# Minibinder mutations against LAMTOR4

Target, late endosomal/lysosomal adaptor and MAPK and MTOR activator 4 (LAMTOR4) from Chromadorea: MDSSFAFLSRIPDQTGYMVISDGAVIKSEGDLTNHDTLASSIMKILRIGAPLTSSIGESFESLTIAFSDYFFTISLSGPLTFIVKRKPAATPIETK

Starting binder, 81 residues: MSLLEELVEYLREFGEPRVRSLLSGPVEVTVTASSSSPAFRRVYAVLGALIALYIASEDQEEAERFIDRVVERVERFLRRR

The two are predicted to dock like this:
């Protein structure tokens, strides 16, 4: 089980990830360790779109949510949902 | 299809300052989909914005209640067909 998600650990700028199956977090690491409330809220939001996927026969592959210093990717692959927090290697310049 | 329009209007009607500030600020939402349907992409862009609101919220319980109201409205709409 653990080795089947090793590709997430190899993402070069990831600082944490979650794997969700059937609404349950089956693996979490780094910044996202044990953030079950975050997982449940994200799945609740994604469930809003499920009828559209079903009724029009379309699907999404991923969402990217970019903040100024980091971003999250949320991906669907079969029965699994992957949530990855990534922080690109950029040194902030001090500002006032 | 009409679900997209209702969801977008729902966010507009709430007028939530934090949502408005978030969407006009530095947060960007990008959708990758197998379909080129603009309606599909707009729905998931709004869903991404809701996720961003939750992540950025300092009052996550309030954000959860807002999300619950959105879910309820979508479910009610689906009951009507």
């Amino acid at each position: 089980m653990d080795s089947s998600f090793a590709f997430l650990s190899r993402i070069p700028d990831q600082t944490g990830y979650m794997v969700i199956s059937d609404g349950a977090v089956i693996k979490s690491e780094g910044d996202l360790t044990n953030h079950d409330t975050l997982a449940s809220s994200i799945m609740k939001i994604l469930r809003i779109g499920a009828p559209l996927t079903s009724s029009i026969g379309e699907s999404f592959e991923s969402l990217t949510i970019a903040f100024s210093d980091y971003f999250f990717t949320i991906s669907l692959s079969g029965p699994l949902t992957f949530i990855v927090k990534r922080k690109p290697a950029a040194t902030p310049i001090e500002t006032k | 299809m009409s679900l997209l329009e209702e969801l977008v209007e729902y966010l507009r009607e709430f007028g939530e300052p934090r949502v408005r500030s978030l969407l006009s600020g530095p947060v960007e939402v990008t959708v990758t989909a197998s379909s080129s349907s603009p309606a599909f992409r707009r729905v998931y862009a709004v869903l991404g914005a809701l996720i961003a609101l939750y992540i950025a919220s300092e009052d996550q319980e309030e954000a959860e209640r807002f999300i619950d109201r959105v879910v309820e409205r979508v479910e009610r709409f689906l009951r009507r067909r």

The site combined a helical target face, including Ile45, Ile48 and Leu52, with a strand running from Glu61 to Phe67. The binder laid its third and fourth helices against that face and paired its own strand with the target's. All structures and binding effects here were computed, and however plausible, none was measured.

Each trial mutated the parent, the best binder up to that point.

## Trial 1: Leu3 to Asp, Glu28 to Tyr, Val70 to Tyr

Against the parent, these mutations were predicted to be about equivalent and were not kept. Loop position 28 still hydrogen-bonded to target Ala66 through its backbone, which Tyr could do as readily as Glu. Positions 3 and 70 had no steady target contact.

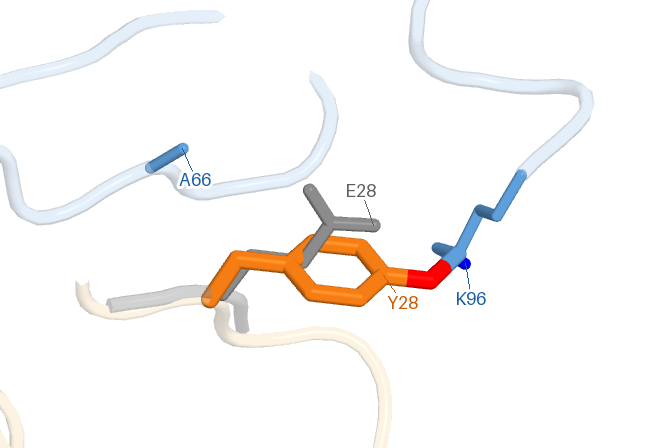
Glu28 to Tyr near target Ala66 and Lys96, with the old side chain gray, the new orange and target residues blue. Each close-up shows one of several predicted models, with close polar atoms joined by dashes; the discussion ignores those that don't recur across predictions.

## Trial 2: Glu28 to Trp, Phe40 to Tyr, Gly48 to Val, Leu50 to Ile

The binder bearing these mutations was predicted to stick far worse and could not be placed reliably on the target. In the parent's third helix, Phe40 lay against target Ile56 through Phe60, Gly48 grazed target Leu63 and Ile65, and Leu50 met target Ile45. Added bulk at 40 or 48 may have crowded the interface, but no mutation was isolated.

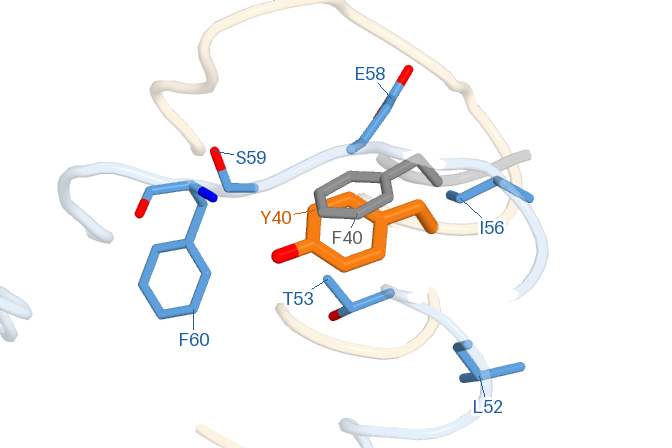
Phe40 to Tyr with target Leu52, Thr53, Ile56 and Phe60.

## Trial 3: Ser34 to Arg, Ser35 to Ala, Phe40 to Leu, Ala49 to Leu

This variant probably bound better, by prediction, and became the parent. Arg34 took up backbone hydrogen bonds with target Glu61 and Ser62, previously the partners of binder Thr32, suggesting that the strand had slid by two residues. Ala35 gave up serine's hydrogen bond to target Glu58. The smaller Leu40 reached target Leu52 and Thr53 but left Ile56, while Leu49 made no lasting contact.

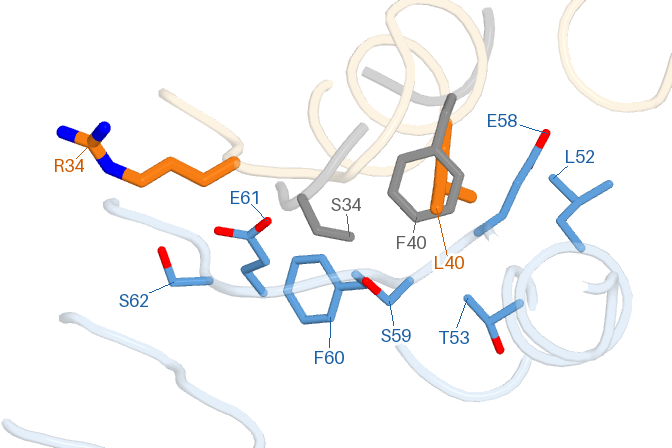
Phe40 to Leu and Ser34 to Arg with target Leu52, Thr53 and Glu58 through Ser62.

## Trial 4: Glu28 to Asp, Leu78 to Phe

The computed result matched the parent, which stayed. Either acid at 28 only skimmed the target, and Phe78 in the fourth helix rested on target Pro51 as Leu had.

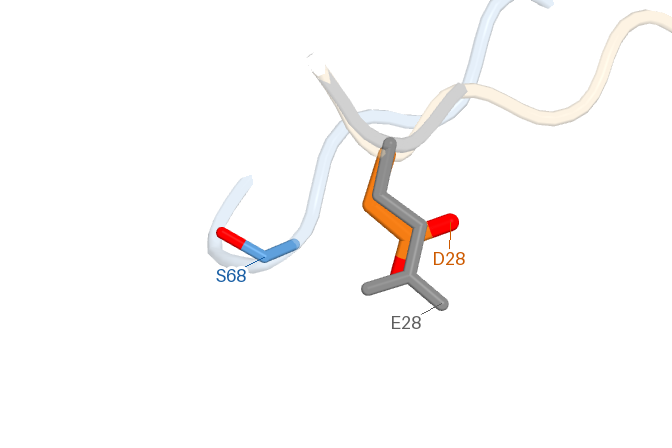
Glu28 to Asp beside target Ser68.

## Trial 5: Ala56 to Tyr, Glu64 to His, Ile67 to Val

With these mutations the binder was expected to stick worse, so they were dropped. Tyr56 gained packing against target Phe67, His64 hydrogen-bonded to target Ser41, and Val67 still met target Ile45. Losing an acid near target Lys44, or shrinking residue 67, may have outweighed the new contacts.

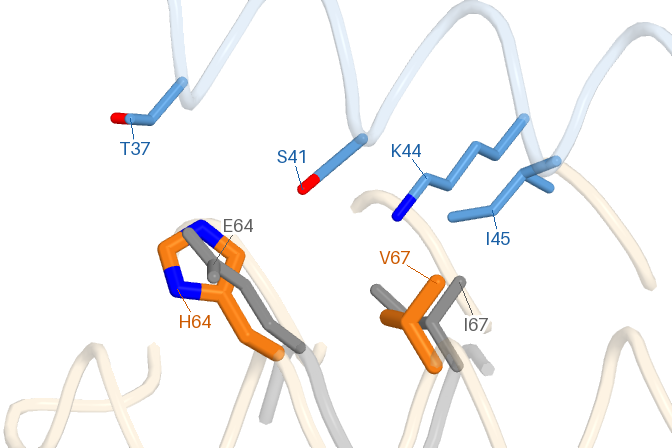
Ile67 to Val and Glu64 to His with target Thr37, Ser41, Lys44 and Ile45.

## Trial 6: Ala33 to Val

The Val33 variant was predicted to bind better and was carried forward. Like Ala, it only brushed target Ser62 and Leu63, though it also approached Phe60. Binder Ala35 now packed against target Phe60 and Leu40 against target Ile56, while Ser36 lost contacts. Valine's branched side chain favors strands and may have steadied this one.

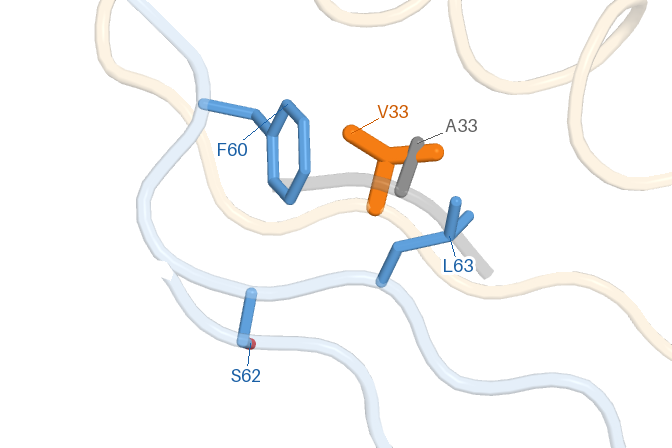
Ala33 to Val with target Phe60, Ser62 and Leu63.

## Trial 7: Val46 to Phe, Glu64 to Lys

Relative to the parent, this pair was computed to be worse and was discarded. Position 46 stayed off the target, and Lys64 only grazed target Ser41. Binder contacts around target Leu52 were reshuffled. As in trial 5, removing the acid near target Lys44 may have hurt, although neither trial tested that alone.

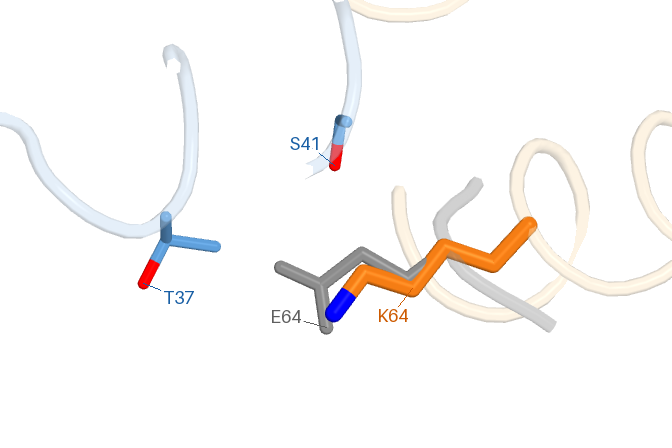
Glu64 to Lys near target Thr37 and Ser41.

## Trial 8: Leu4 to Ala, Val43 to Ile, Val74 to Ser

The binder bearing this set was predicted to stick better and replaced the parent. Ile43 in the third helix kept valine's contact with target Leu52, and its extra carbon may have improved the fit. Ser74 largely withdrew from target Ile48, and position 4 remained off the interface.

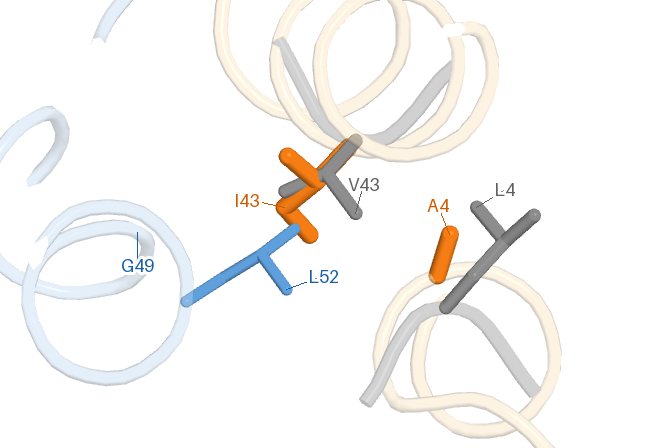
Val43 to Ile and Leu4 to Ala with target Gly49 and Leu52.

## Trial 9: Arg69 to Glu

The Glu69 variant probably bound about equally in the model and was not kept. This fourth-helix position had no steady target partner, which likely explained why reversing its charge mattered little.

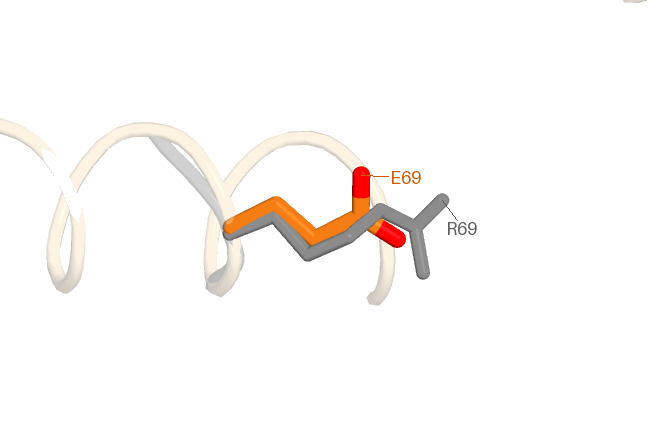
Arg69 to Glu, with no target residue close enough to draw.

## Trial 10: Val33 to Pro, Ser36 to His, Ile43 to Gln

The prediction came out far worse than for the parent. The binder's strand slipped back to its starting pairing, perhaps because proline lacks a backbone NH and fits strands poorly. His36 lost serine's hydrogen bond to target Glu58. Gln43 traded nonpolar packing on target Leu52 for a hydrogen bond to the backbone of target Gly49.

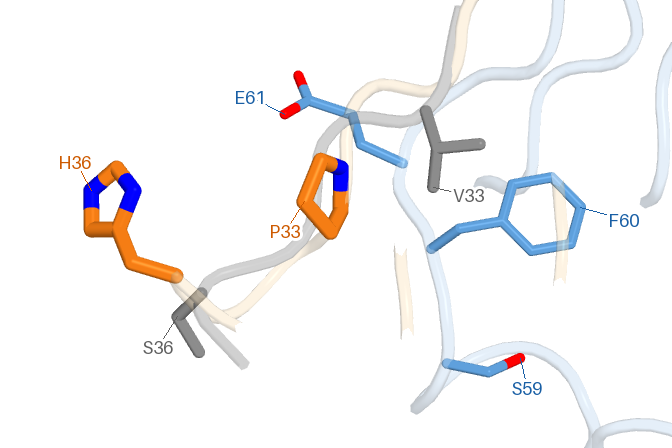
Val33 to Pro and Ser36 to His near target Ser59, Phe60 and Glu61, with the old binder overlaid on the new pose.

## Trial 11: Glu28 to Pro, Val33 to Ala, Arg34 to Ser, Ala35 to Ser

Carrying these mutations, the binder was expected to stick worse. Ser34 kept the backbone pairing and hydrogen-bonded to target Ser62, but lost arginine's salt bridge to target Glu61. Ala33 undid the mutation favored in trial 6. Positions 28 and 35 kept their contacts, while binder Val27 left target Phe67.

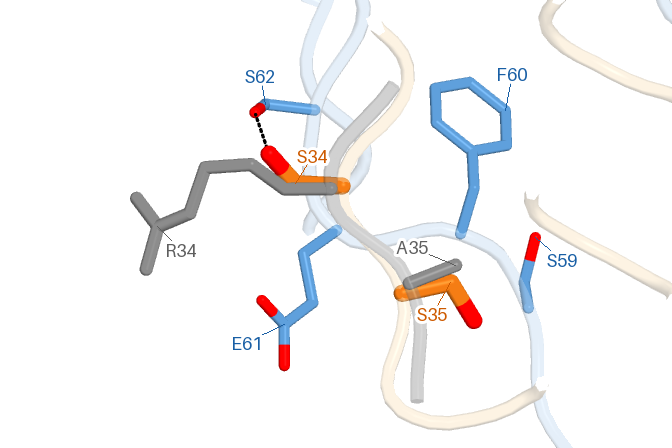
Arg34 to Ser and Ala35 to Ser with target Ser59 through Ser62.

## Trial 12: Ser24 to Gly, Gln60 to Lys

This variant was predicted to bind better and became the parent. Neither loop position 24 nor fourth-helix position 60 touched the target steadily, so the contacts did not explain the gain.

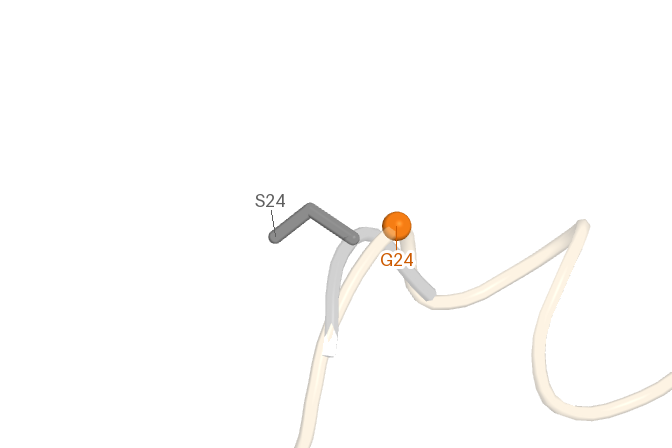
Ser24 to Gly, with no target residue close enough to draw.

## Trial 13: Val33 to Gln, Arg34 to Glu, Leu40 to Arg, Tyr44 to Ala

Set against the parent, computed binding was far worse. Glu34 put a like charge beside target Glu61. Arg40 formed a salt bridge with target Glu58 but abandoned target Leu52 and Ile56. Ala44 lost the ring that had covered target Leu46, Gly49, Thr53 and Phe60. Gln33 packed against target Phe60, but repulsion and lost nonpolar contact probably dominated.

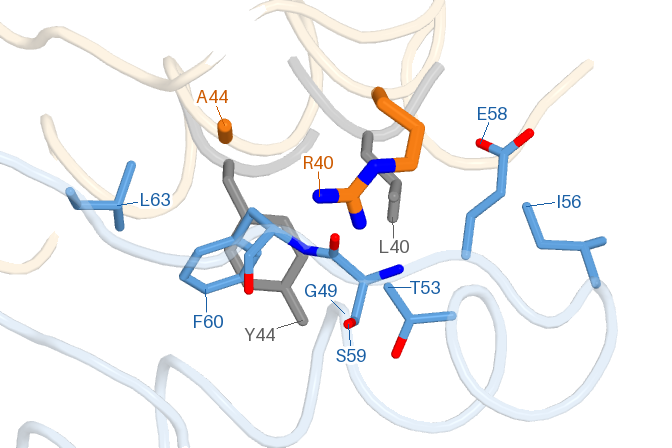
Leu40 to Arg and Tyr44 to Ala with target Gly49, Thr53, Ile56, Glu58 and Phe60.

## Trial 14: Thr30 to Phe, Val31 to Tyr, Ile51 to Val, Tyr54 to Asn

The binder bearing these was predicted to stick far worse. On the strand, Phe30 kept its backbone bond to target Ala66, and Tyr31 reached target Ile65. In the third helix, Val51 lost target Leu46, and Asn54 swapped packing on target Leu38 and Ser41 for a hydrogen bond to Ser41. The smaller side chains may have left the helical face underfilled.

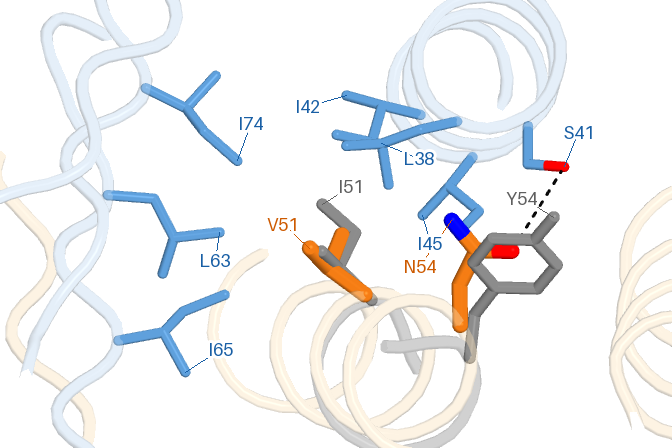
Ile51 to Val and Tyr54 to Asn with target Leu38, Ser41, Ile42, Ile45 and Ile65.

## Trial 15: Ala35 to Tyr, Leu47 to Ile, Asp68 to Glu

This variant probably bound far worse, as modelled. Tyr35 lay against target Glu61 instead of Phe60, perhaps too large for alanine's place. Ile47 kept target Ile45 and Ile48 and added Leu46. Glu68 preserved the salt bridge to target Lys44, though binder Ile67 lost that lysine. The contacts did not clearly account for so large a drop.

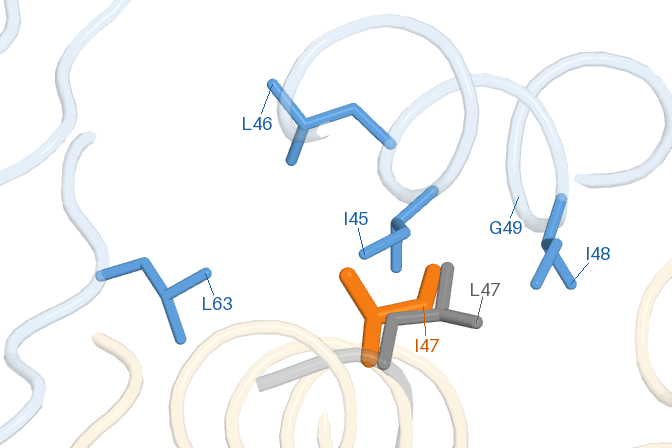
Leu47 to Ile with target Ile45, Leu46, Ile48, Gly49 and Leu63.

## Trial 16: Met1 to Pro, Pro26 to Ser, Glu28 to Pro, Ile43 to Val

Compared with the parent, the predicted outcome was worse. Positions 1 and 26 stayed off the target, Pro28 only skimmed it, and Val43 still met target Leu52. Shortening residue 43 or stiffening the loop at 28 could have been responsible.

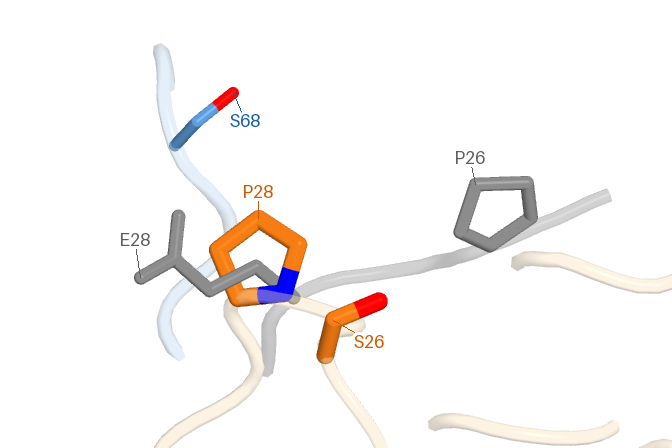
Glu28 to Pro and Pro26 to Ser with target Ser68.

## The final design

The best design, from trial 12, combined the mutations of trials 3, 6, 8 and 12. It had a confidently modelled interface and was predicted to bind far better than the starting binder.

Final binder: MSLAEELVEYLREFGEPRVRSLLGGPVEVTVTVRASSPALRRIYAVLGLLIALYIASEDKEEAERFIDRVVERSERFLRRR

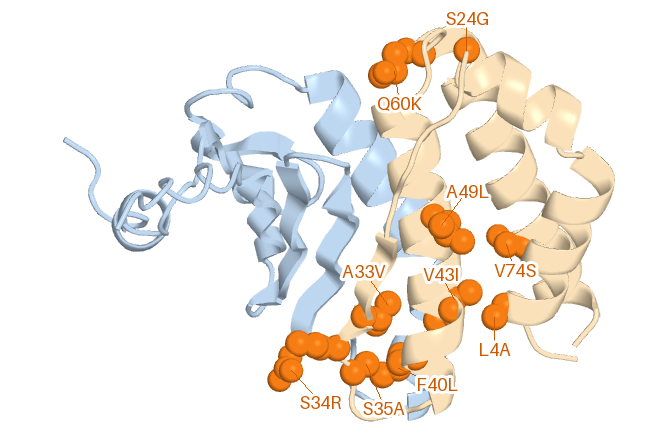
The final complex, with the target pale blue, the binder pale orange and side chains that differ from the start as orange spheres.

## What the target wants

The predictions favored a nonpolar third helix: Leu40 and Ile43 against target Leu52, aromatic Tyr44 over target Gly49 and Phe60, Leu47, Leu50 and Ile51 around target Ile45, Tyr54 on target Leu38, and Ile55 on target Phe67.

They also favored a strand paired through the backbones of binder residues 30, 32 and 34, with branched Val33, positive Arg34 at target Glu61 and small Ala35 at target Phe60. Binder acids Glu64 and Asp68 complemented target Lys44.

The predictions argued against proline in the strand, an acid facing target Glu61, and polar or smaller replacements on the third helix's contact face, Leu40 excepted. Only Val33 was shown to help on its own, so the other preferences remained inferences from contacts and grouped mutations.